Fitting a nanobody to a response regulator domain

The surface this nanobody covers on its target, a response regulatory domain-containing protein, is made of helices and adjoining loops. It mixes hydrophobic side chains, notably methionines and isoleucines, with several acidic ones.

Target sequence: MQGKKIMICDDDDSILEVLQMMLEIDGHTVFLENNSTNLIKQISNINPDILLMDLWMPVLSGDQLLRTIRTTDELKDLPVIILSASVDGKEIANSAGADMFIAKPFDMDDVSSGVEKLLSV

Starting nanobody: EVQLVESGGGLVQPGGSLTLSCAASGFIFLIQLTAWYRQAPGKKRELVAFINSGGSARYMDSVKGRFTISRDNAKNSVYLQMNSLRAEDTAVYYCAALNRETMRFSWGQGTLVTVSS

This is the structural model for those sequences.
Amino acid sequence: MQGKKIMICDDDDSILEVLQMMLEIDGHTVFLENNSTNLIKQISNINPDILLMDLWMPVLSGDQLLRTIRTTDELKDLPVIILSASVDGKEIANSAGADMFIAKPFDMDDVSSGVEKLLSV
Amino acid sequence: EVQLVESGGGLVQPGGSLTLSCAASGFIFLIQLTAWYRQAPGKKRELVAFINSGGSARYMDSVKGRFTISRDNAKNSVYLQMNSLRAEDTAVYYCAALNRETMRFSWGQGTLVTVSS
Repeated sequence: MQGKKIMICDDDDSILEVLQMMLEIDGHTVFLENNSTNLIKQISNINPDILLMDLWMPVLSGDQLLRTIRTTDELKDLPVIILSASVDGKEIANSAGADMFIAKPFDMDDVSSGVEKLLSV
Repeated sequence: EVQLVESGGGLVQPGGSLTLSCAASGFIFLIQLTAWYRQAPGKKRELVAFINSGGSARYMDSVKGRFTISRDNAKNSVYLQMNSLRAEDTAVYYCAALNRETMRFSWGQGTLVTVSS
């Protein structure tokens, strides 16, 4: 089956909706999380194949969550794409251990291609 | 700001064909892609197909092979050619344009398609 499980974490529901649209039409199963404090539990419950995550979110930022993921043995190899409008976002994402950075606003084809690349499907 | 107007809806028999049109006006350079959504009574709105500014089209499995999305840049219009229509295709069809800067959709008011004997 071509489809993969994709977790998306972003506090902007519009971004979640747009990403869900593209990735579902590509045949993936998409799980949405708009509350950063729920993310690690949701990853454990769903066991996604890839995470797309924003940097700037209330309570827990994406770089904090990513550092937690990279230091958790069960999760450390999870592919992660960081999506951010932040000027320093690429450097922050790379320092925290991201596999890819995509700037907001983004071209939907760049997201689709990035997911495909990291999943080697 | 982008404005979208759908047209071409109507009553059609099962197995029939219909072409929907979506005319865009305003700041059309902001459109990254144009999508068709549909909403049947009592159901949530669902994606049907989309086409990006370069002409690459994608389709949900439920309509692949039956529907074709296309664009005419000279008329700032996107079309949905619907063939082999089924009762389950009955819905209000909405055109939506994704703003490349805000990453938000602009929506038309919808056009009704009824597939019925």

The structures and binding effects here are computed, so treat them as plausible guesses rather than measurements. Numbering runs sequentially along each chain, without an antibody scheme. Each trial makes replacements in the baseline, meaning the best nanobody so far.

Trial 1 is R58L in CDR2, where Arg58 rests against target Ile25 and forms a salt bridge with Asp26. The model estimates that this greatly diminishes binding. No reliable binding mode emerges, probably because leucine cannot pair with the aspartate.

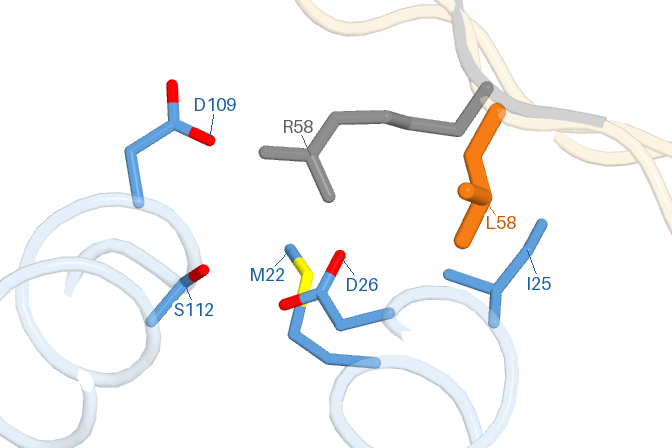
R58L overlaid on the earlier pose, with the old side chain gray, the new one orange, and target residues including Ile25 and Asp26 blue. Dashes in these pictures mark polar contacts in a single prediction; the text follows the consensus of the predictions, so the two can differ.

Trial 2, F50L, replaces a CDR2 ring lying against target Met21 and Ile25. The interface is predicted to become neither stronger nor weaker, so the baseline stands. Leucine keeps both contacts, suggesting the ring is dispensable, though binder Met60 loses target Ile25.

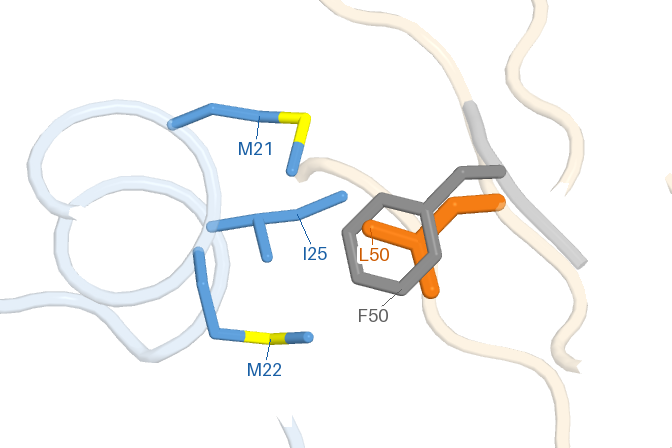
F50L beside target Met21, Met22 and Ile25.

Trial 3, F50L+S53D, repeats that replacement and also changes CDR2 Ser53, which has no stable target contact. Predicted binding is stronger, and both replacements enter the baseline. Leu50 keeps the ring's partners, and binder Arg58 gains target Met22. Since F50L alone is neutral, S53D appears to make the difference, although Asp53 has no steady contact to explain it.

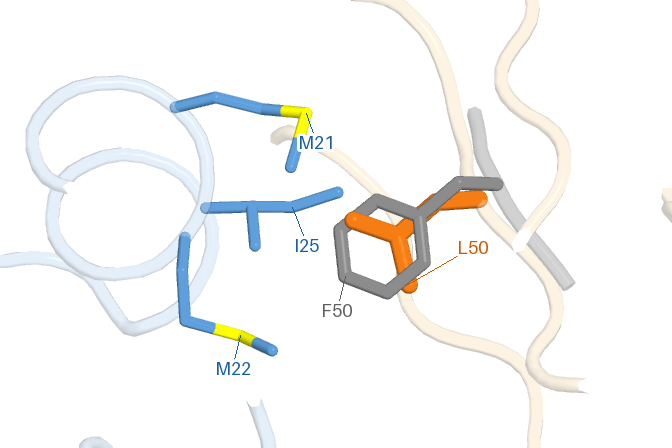
The F50L half of the pair, with target Met21, Met22 and Ile25.

Trial 4 is N52Q+R58K. In CDR2, Asn52 hydrogen-bonds to target Asp109, while Arg58 now touches target Met22 and Ile25 and pairs with Asp26 and Asp109. In modelled binding, this is neither a gain nor a loss, and it is not kept. Gln52 preserves the hydrogen bond, and Lys58 retains all the arginine's partners except Asp109.

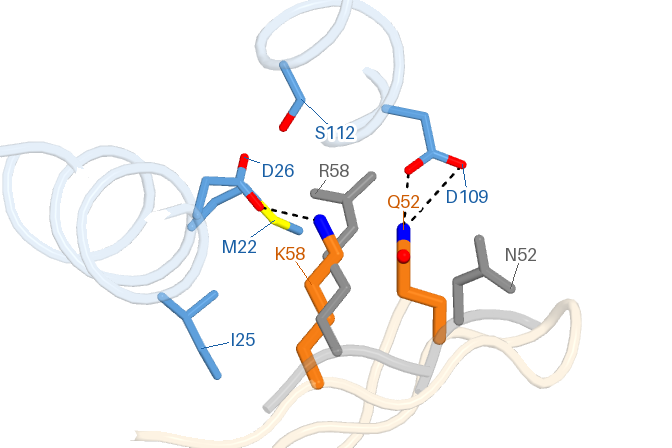
N52Q+R58K near target Ile25, Asp26 and Asp109.

Trial 5 replaces the same arginine through R58K alone. The model estimates that this boosts binding, and it joins the baseline. Lys58 pairs with target Asp26 and touches Ile25 and Met108. Binder Leu50 also reaches Met108, and binder Phe105 gains target Glu17 and Val18, although Asn52 loses its hydrogen bond. The smaller cation may allow closer packing, a benefit that N52Q apparently cancels.

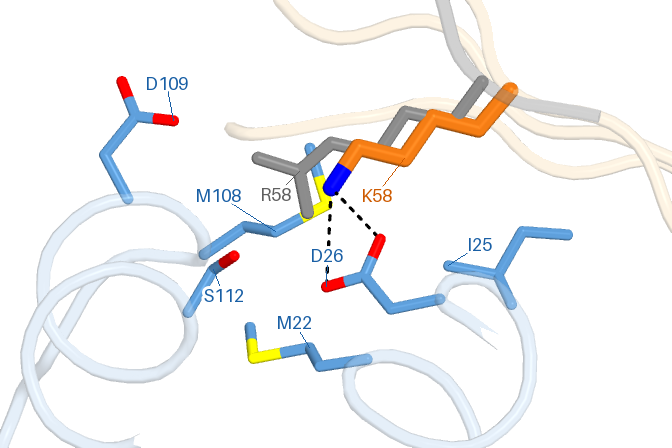
R58K with target Ile25, Asp26 and Met108.

Trial 6 is M103Y in CDR3, where the methionine nestles against target Ile15, Pro105 and Phe106. The interface is expected to become weaker. Tyrosine keeps those partners and adds Ser14, but binder Gln32 loses its hold on target Asp107 and Met108, and binder Asp53 comes near the like-charged Asp107. The rigid ring may disturb the surrounding fit.

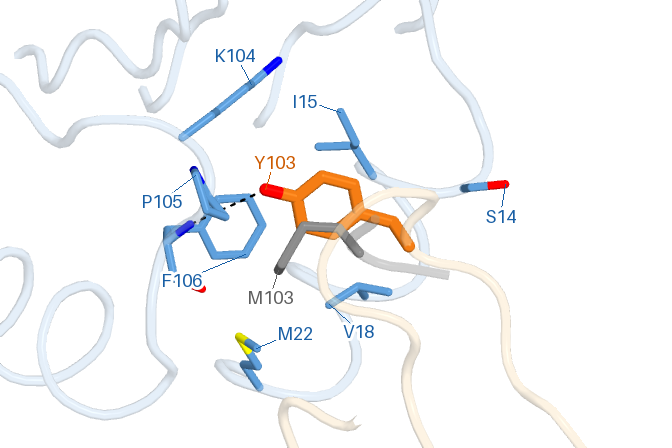
M103Y among target Ser14, Ile15, Pro105 and Phe106.

Trial 7, R100D, reverses the charge of a CDR3 arginine that only grazes target Pro105. Predicted binding is much weaker. The model cannot place the nanobody reliably, perhaps because this acidic surface repels the new carboxylate.

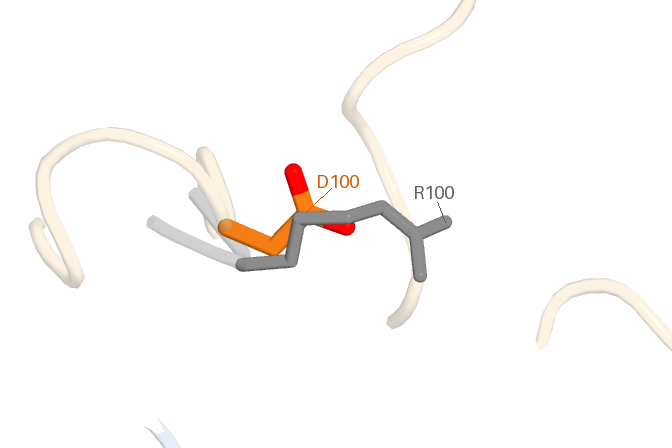
R100D overlaid on the earlier pose, with no target residue near enough to draw.

Trial 8 is Y59T, at a CDR2 tyrosine that just brushes target Ile25. In computed binding, this is a large step backward. Threonine still brushes Ile25, but binder Leu50 and Lys58 both lose target Met108, and hydrogen bonds gained elsewhere do not compensate. The tyrosine may brace its neighbors.

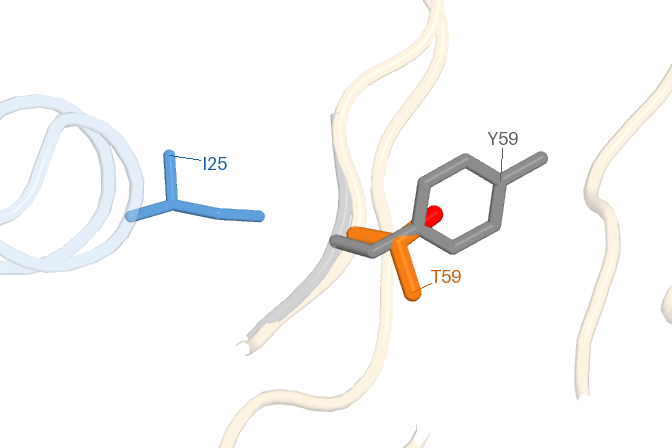
Y59T beside target Ile25.

Trial 9, D53T, changes the CDR2 aspartate that lacks a steady target partner. The model estimates that this diminishes binding. Threonine has no partner either, while binder Leu50 and Lys58 trade target Met108 for Met22. Aspartate's advantage over both serine and threonine is presumably indirect, perhaps through loop shape.

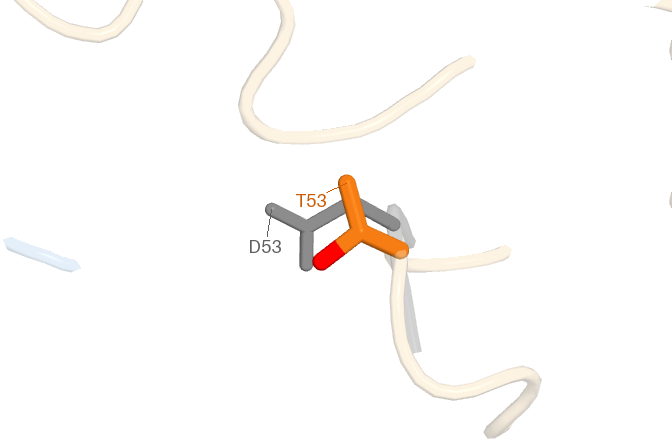
D53T, with no target residue near enough to draw.

Trial 10 is L50D+F105K. Binder Leu50 touches target Met21, Ile25 and Met108, while CDR3 Phe105 covers target Glu17, Val18 and Met21. The interface is predicted to become far weaker. No dependable complex appears. Burying charges against hydrophobic side chains is probably costly, though the two effects cannot be separated.

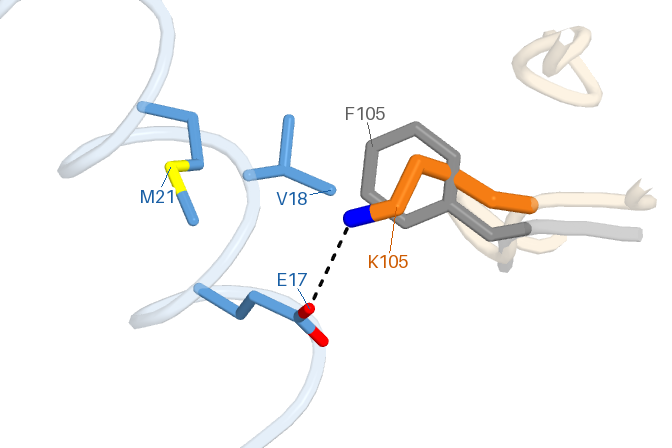
The F105K half of the pair, with target Glu17, Val18 and Met21.

Trial 11, Y59I, returns to the tyrosine at the edge of target Ile25. Modelled binding is much weaker. Isoleucine makes no lasting contact, and binder Leu50 and Lys58 again lose target Met108. Hydrophobicity alone seems unable to supply the tyrosine's support.

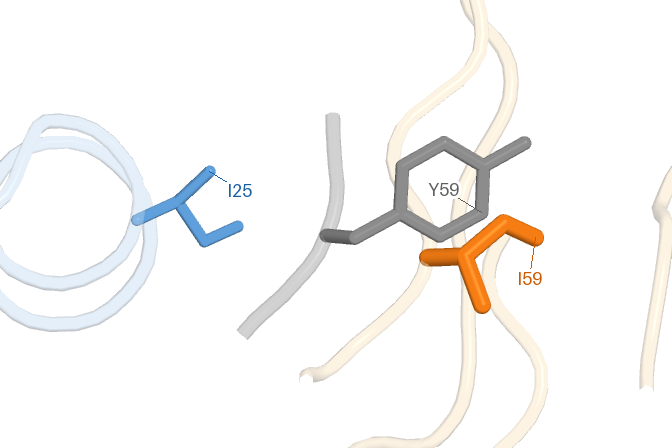
Y59I beside target Ile25.

Trial 12, L50F+E101L, restores the ring where leucine meets target Met21, Ile25 and Met108, and replaces a CDR3 glutamate that skims target Pro105. For predicted binding, this is a step backward. Phe50 touches Met22 instead of Met108, which binder Lys58 also loses, and Leu101 still only skims Pro105. Either replacement could be responsible.

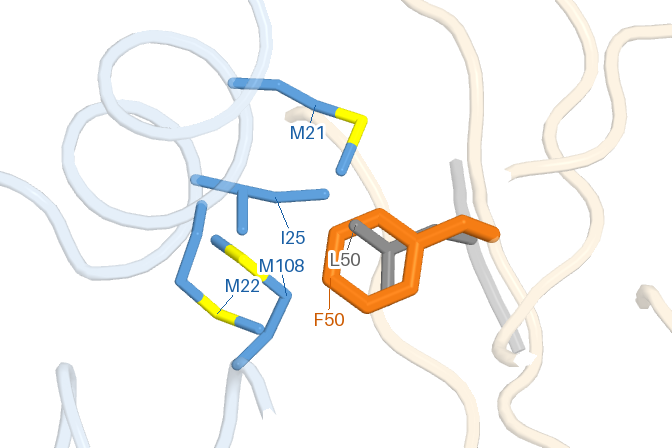
The L50F half of the pair, with target Met21, Met22, Ile25 and Met108.

Trial 13, K58Y, replaces the lysine that pairs with target Asp26 and touches Ile25 and Met108. The model estimates that binding falls sharply. Tyrosine lies against target Met21, Met22 and Ile25, and the nanobody shifts, with its Leu47 and Leu50 leaving target Ile25 for Val18. The salt bridge may keep the surfaces aligned.

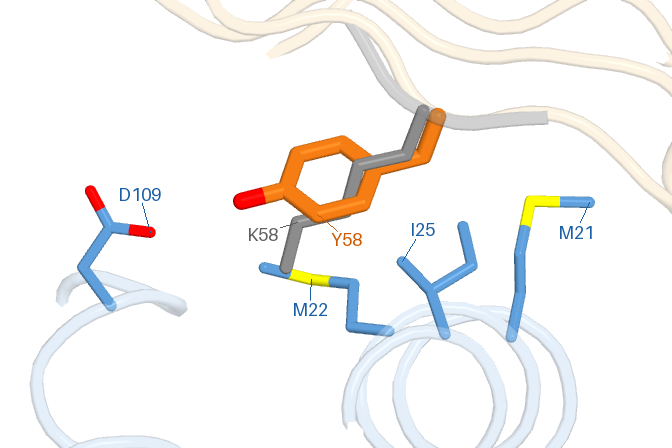
K58Y near target Met21, Met22 and Ile25, with the old binder overlaid on the new pose.

Trial 14, L50V, shortens the side chain facing target Met21, Ile25 and Met108. The interface is expected to become stronger, and Val50 enters the baseline. Valine keeps all three contacts, and binder Arg104 gains a hydrogen bond to target Ser14. A compact hydrophobic group may simply fit more comfortably here.

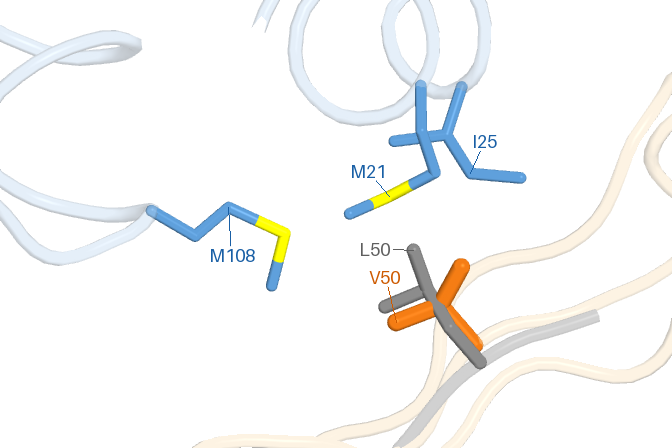
L50V with target Met21, Ile25 and Met108.

Trial 15, R100L, revisits the arginine that grazes target Pro105. Computed binding is much weaker. Leucine settles against target Asp107, while binder Gln32 loses that contact and both its backbone hydrogen bonds. Taken with R100D, this suggests that the arginine's charge or its support of nearby loops matters.

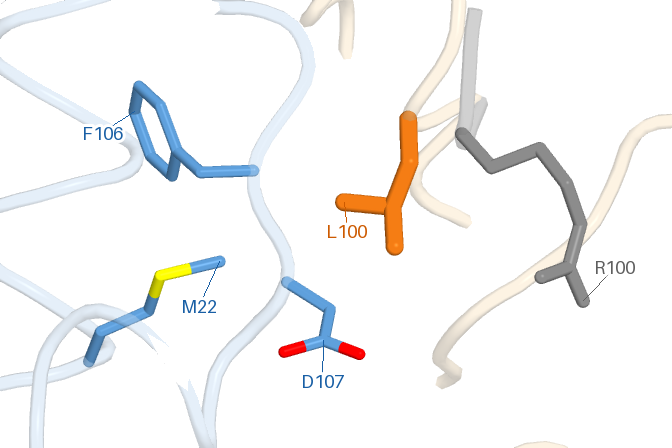
R100L near target Met22, Phe106 and Asp107.

Trial 16 is K58L, where the lysine now touches target Ile25 and pairs with Asp26. In predicted binding, this is a major step backward. As with R58L, no convincing placement emerges, again pointing to a need for positive charge.

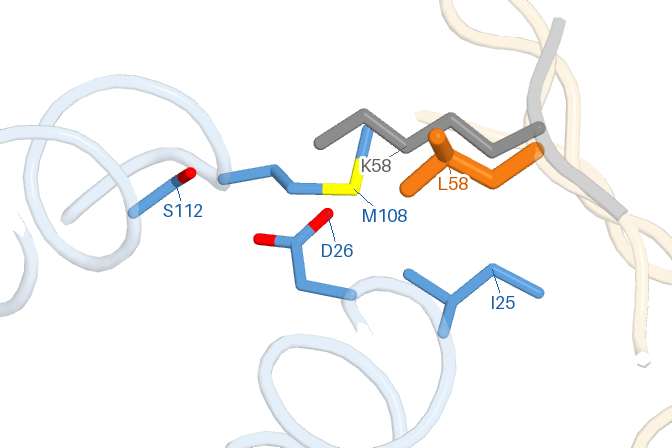
K58L overlaid on the earlier pose, near target Ile25, Asp26 and Met108.

Trial 17 is Q32W in CDR1, where glutamine hydrogen-bonds to the backbone of target Phe106 and Met108 and leans on Asp107. The model estimates that this greatly reduces binding. Tryptophan touches Phe106 and Asp107 without those bonds, and binder Leu33 and Val50 lose target Met108. Bulk probably cannot replace an amide that both donates and accepts hydrogen bonds.

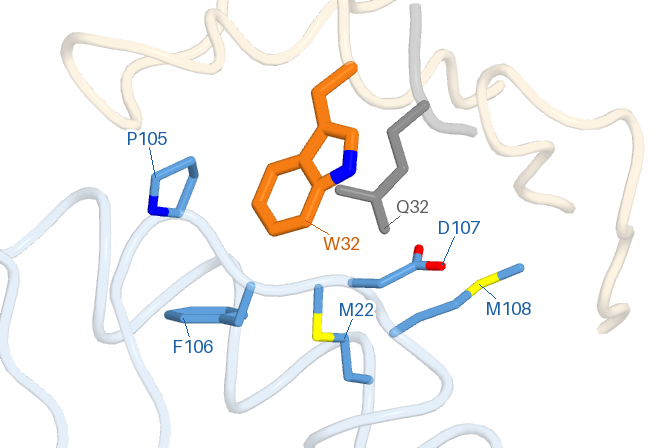
Q32W beside target Phe106, Asp107 and Met108.

Trial 18, V50T, swaps a methyl for a hydroxyl on the valine contacting target Met21, Ile25 and Met108. The interface is predicted to become weaker. Threonine only grazes the first two and loses Met108. Since the shapes are so similar, polarity is the likely cause.

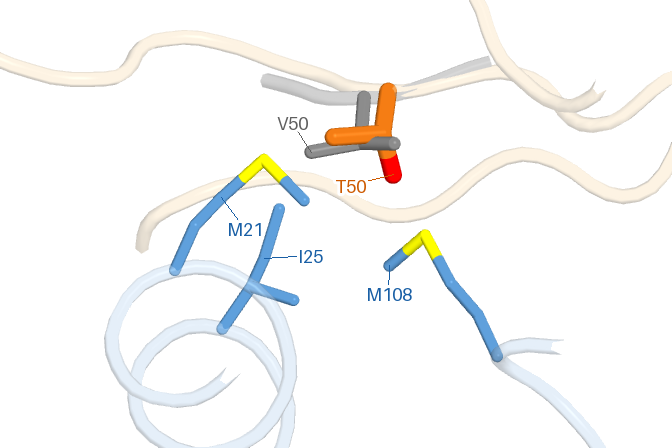
V50T with target Met21, Ile25 and Met108.

The best design overall comes from trial 14 and carries F50V+S53D+R58K. It is predicted to bind far better than the start, with a confidently modelled interface.

Final nanobody: EVQLVESGGGLVQPGGSLTLSCAASGFIFLIQLTAWYRQAPGKKRELVAVINDGGSAKYMDSVKGRFTISRDNAKNSVYLQMNSLRAEDTAVYYCAALNRETMRFSWGQGTLVTVSS

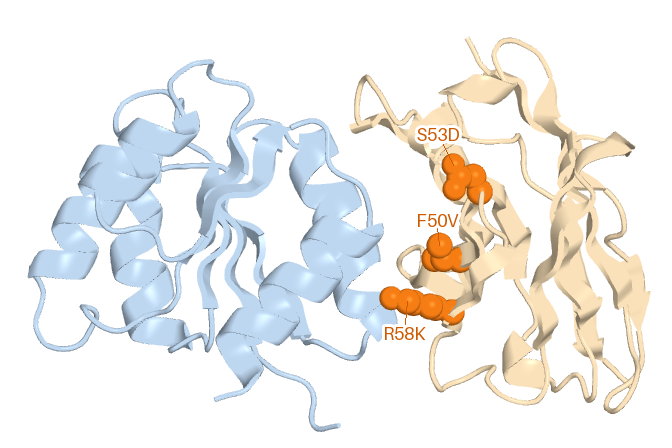
The final complex, with the target pale blue, the binder pale orange, and side chains that differ from the start as orange spheres.

Against this target, the predictions favor a hydrophobic center held in place by polar anchors. Binder Leu33, Leu47, Val50 and Met60 cover the patch formed by target Met21, Ile25 and Met108, with a compact, nonpolar residue preferred at position 50. In CDR3, Leu98, Met103 and Phe105 extend that cover toward target Val18, Ile15 and Phe106. The binder's anchors are Gln32 against the target backbone, a cation at 58 (preferably lysine) facing target Asp26, and Arg104, never varied here, facing target Asp12.

The predictions also favor keeping binder Asp53, Tyr59 and Arg100, however little they touch the target. They argue against an uncharged residue at 58, polar or charged groups in the hydrophobic center, and bulky rings at 32 or 103.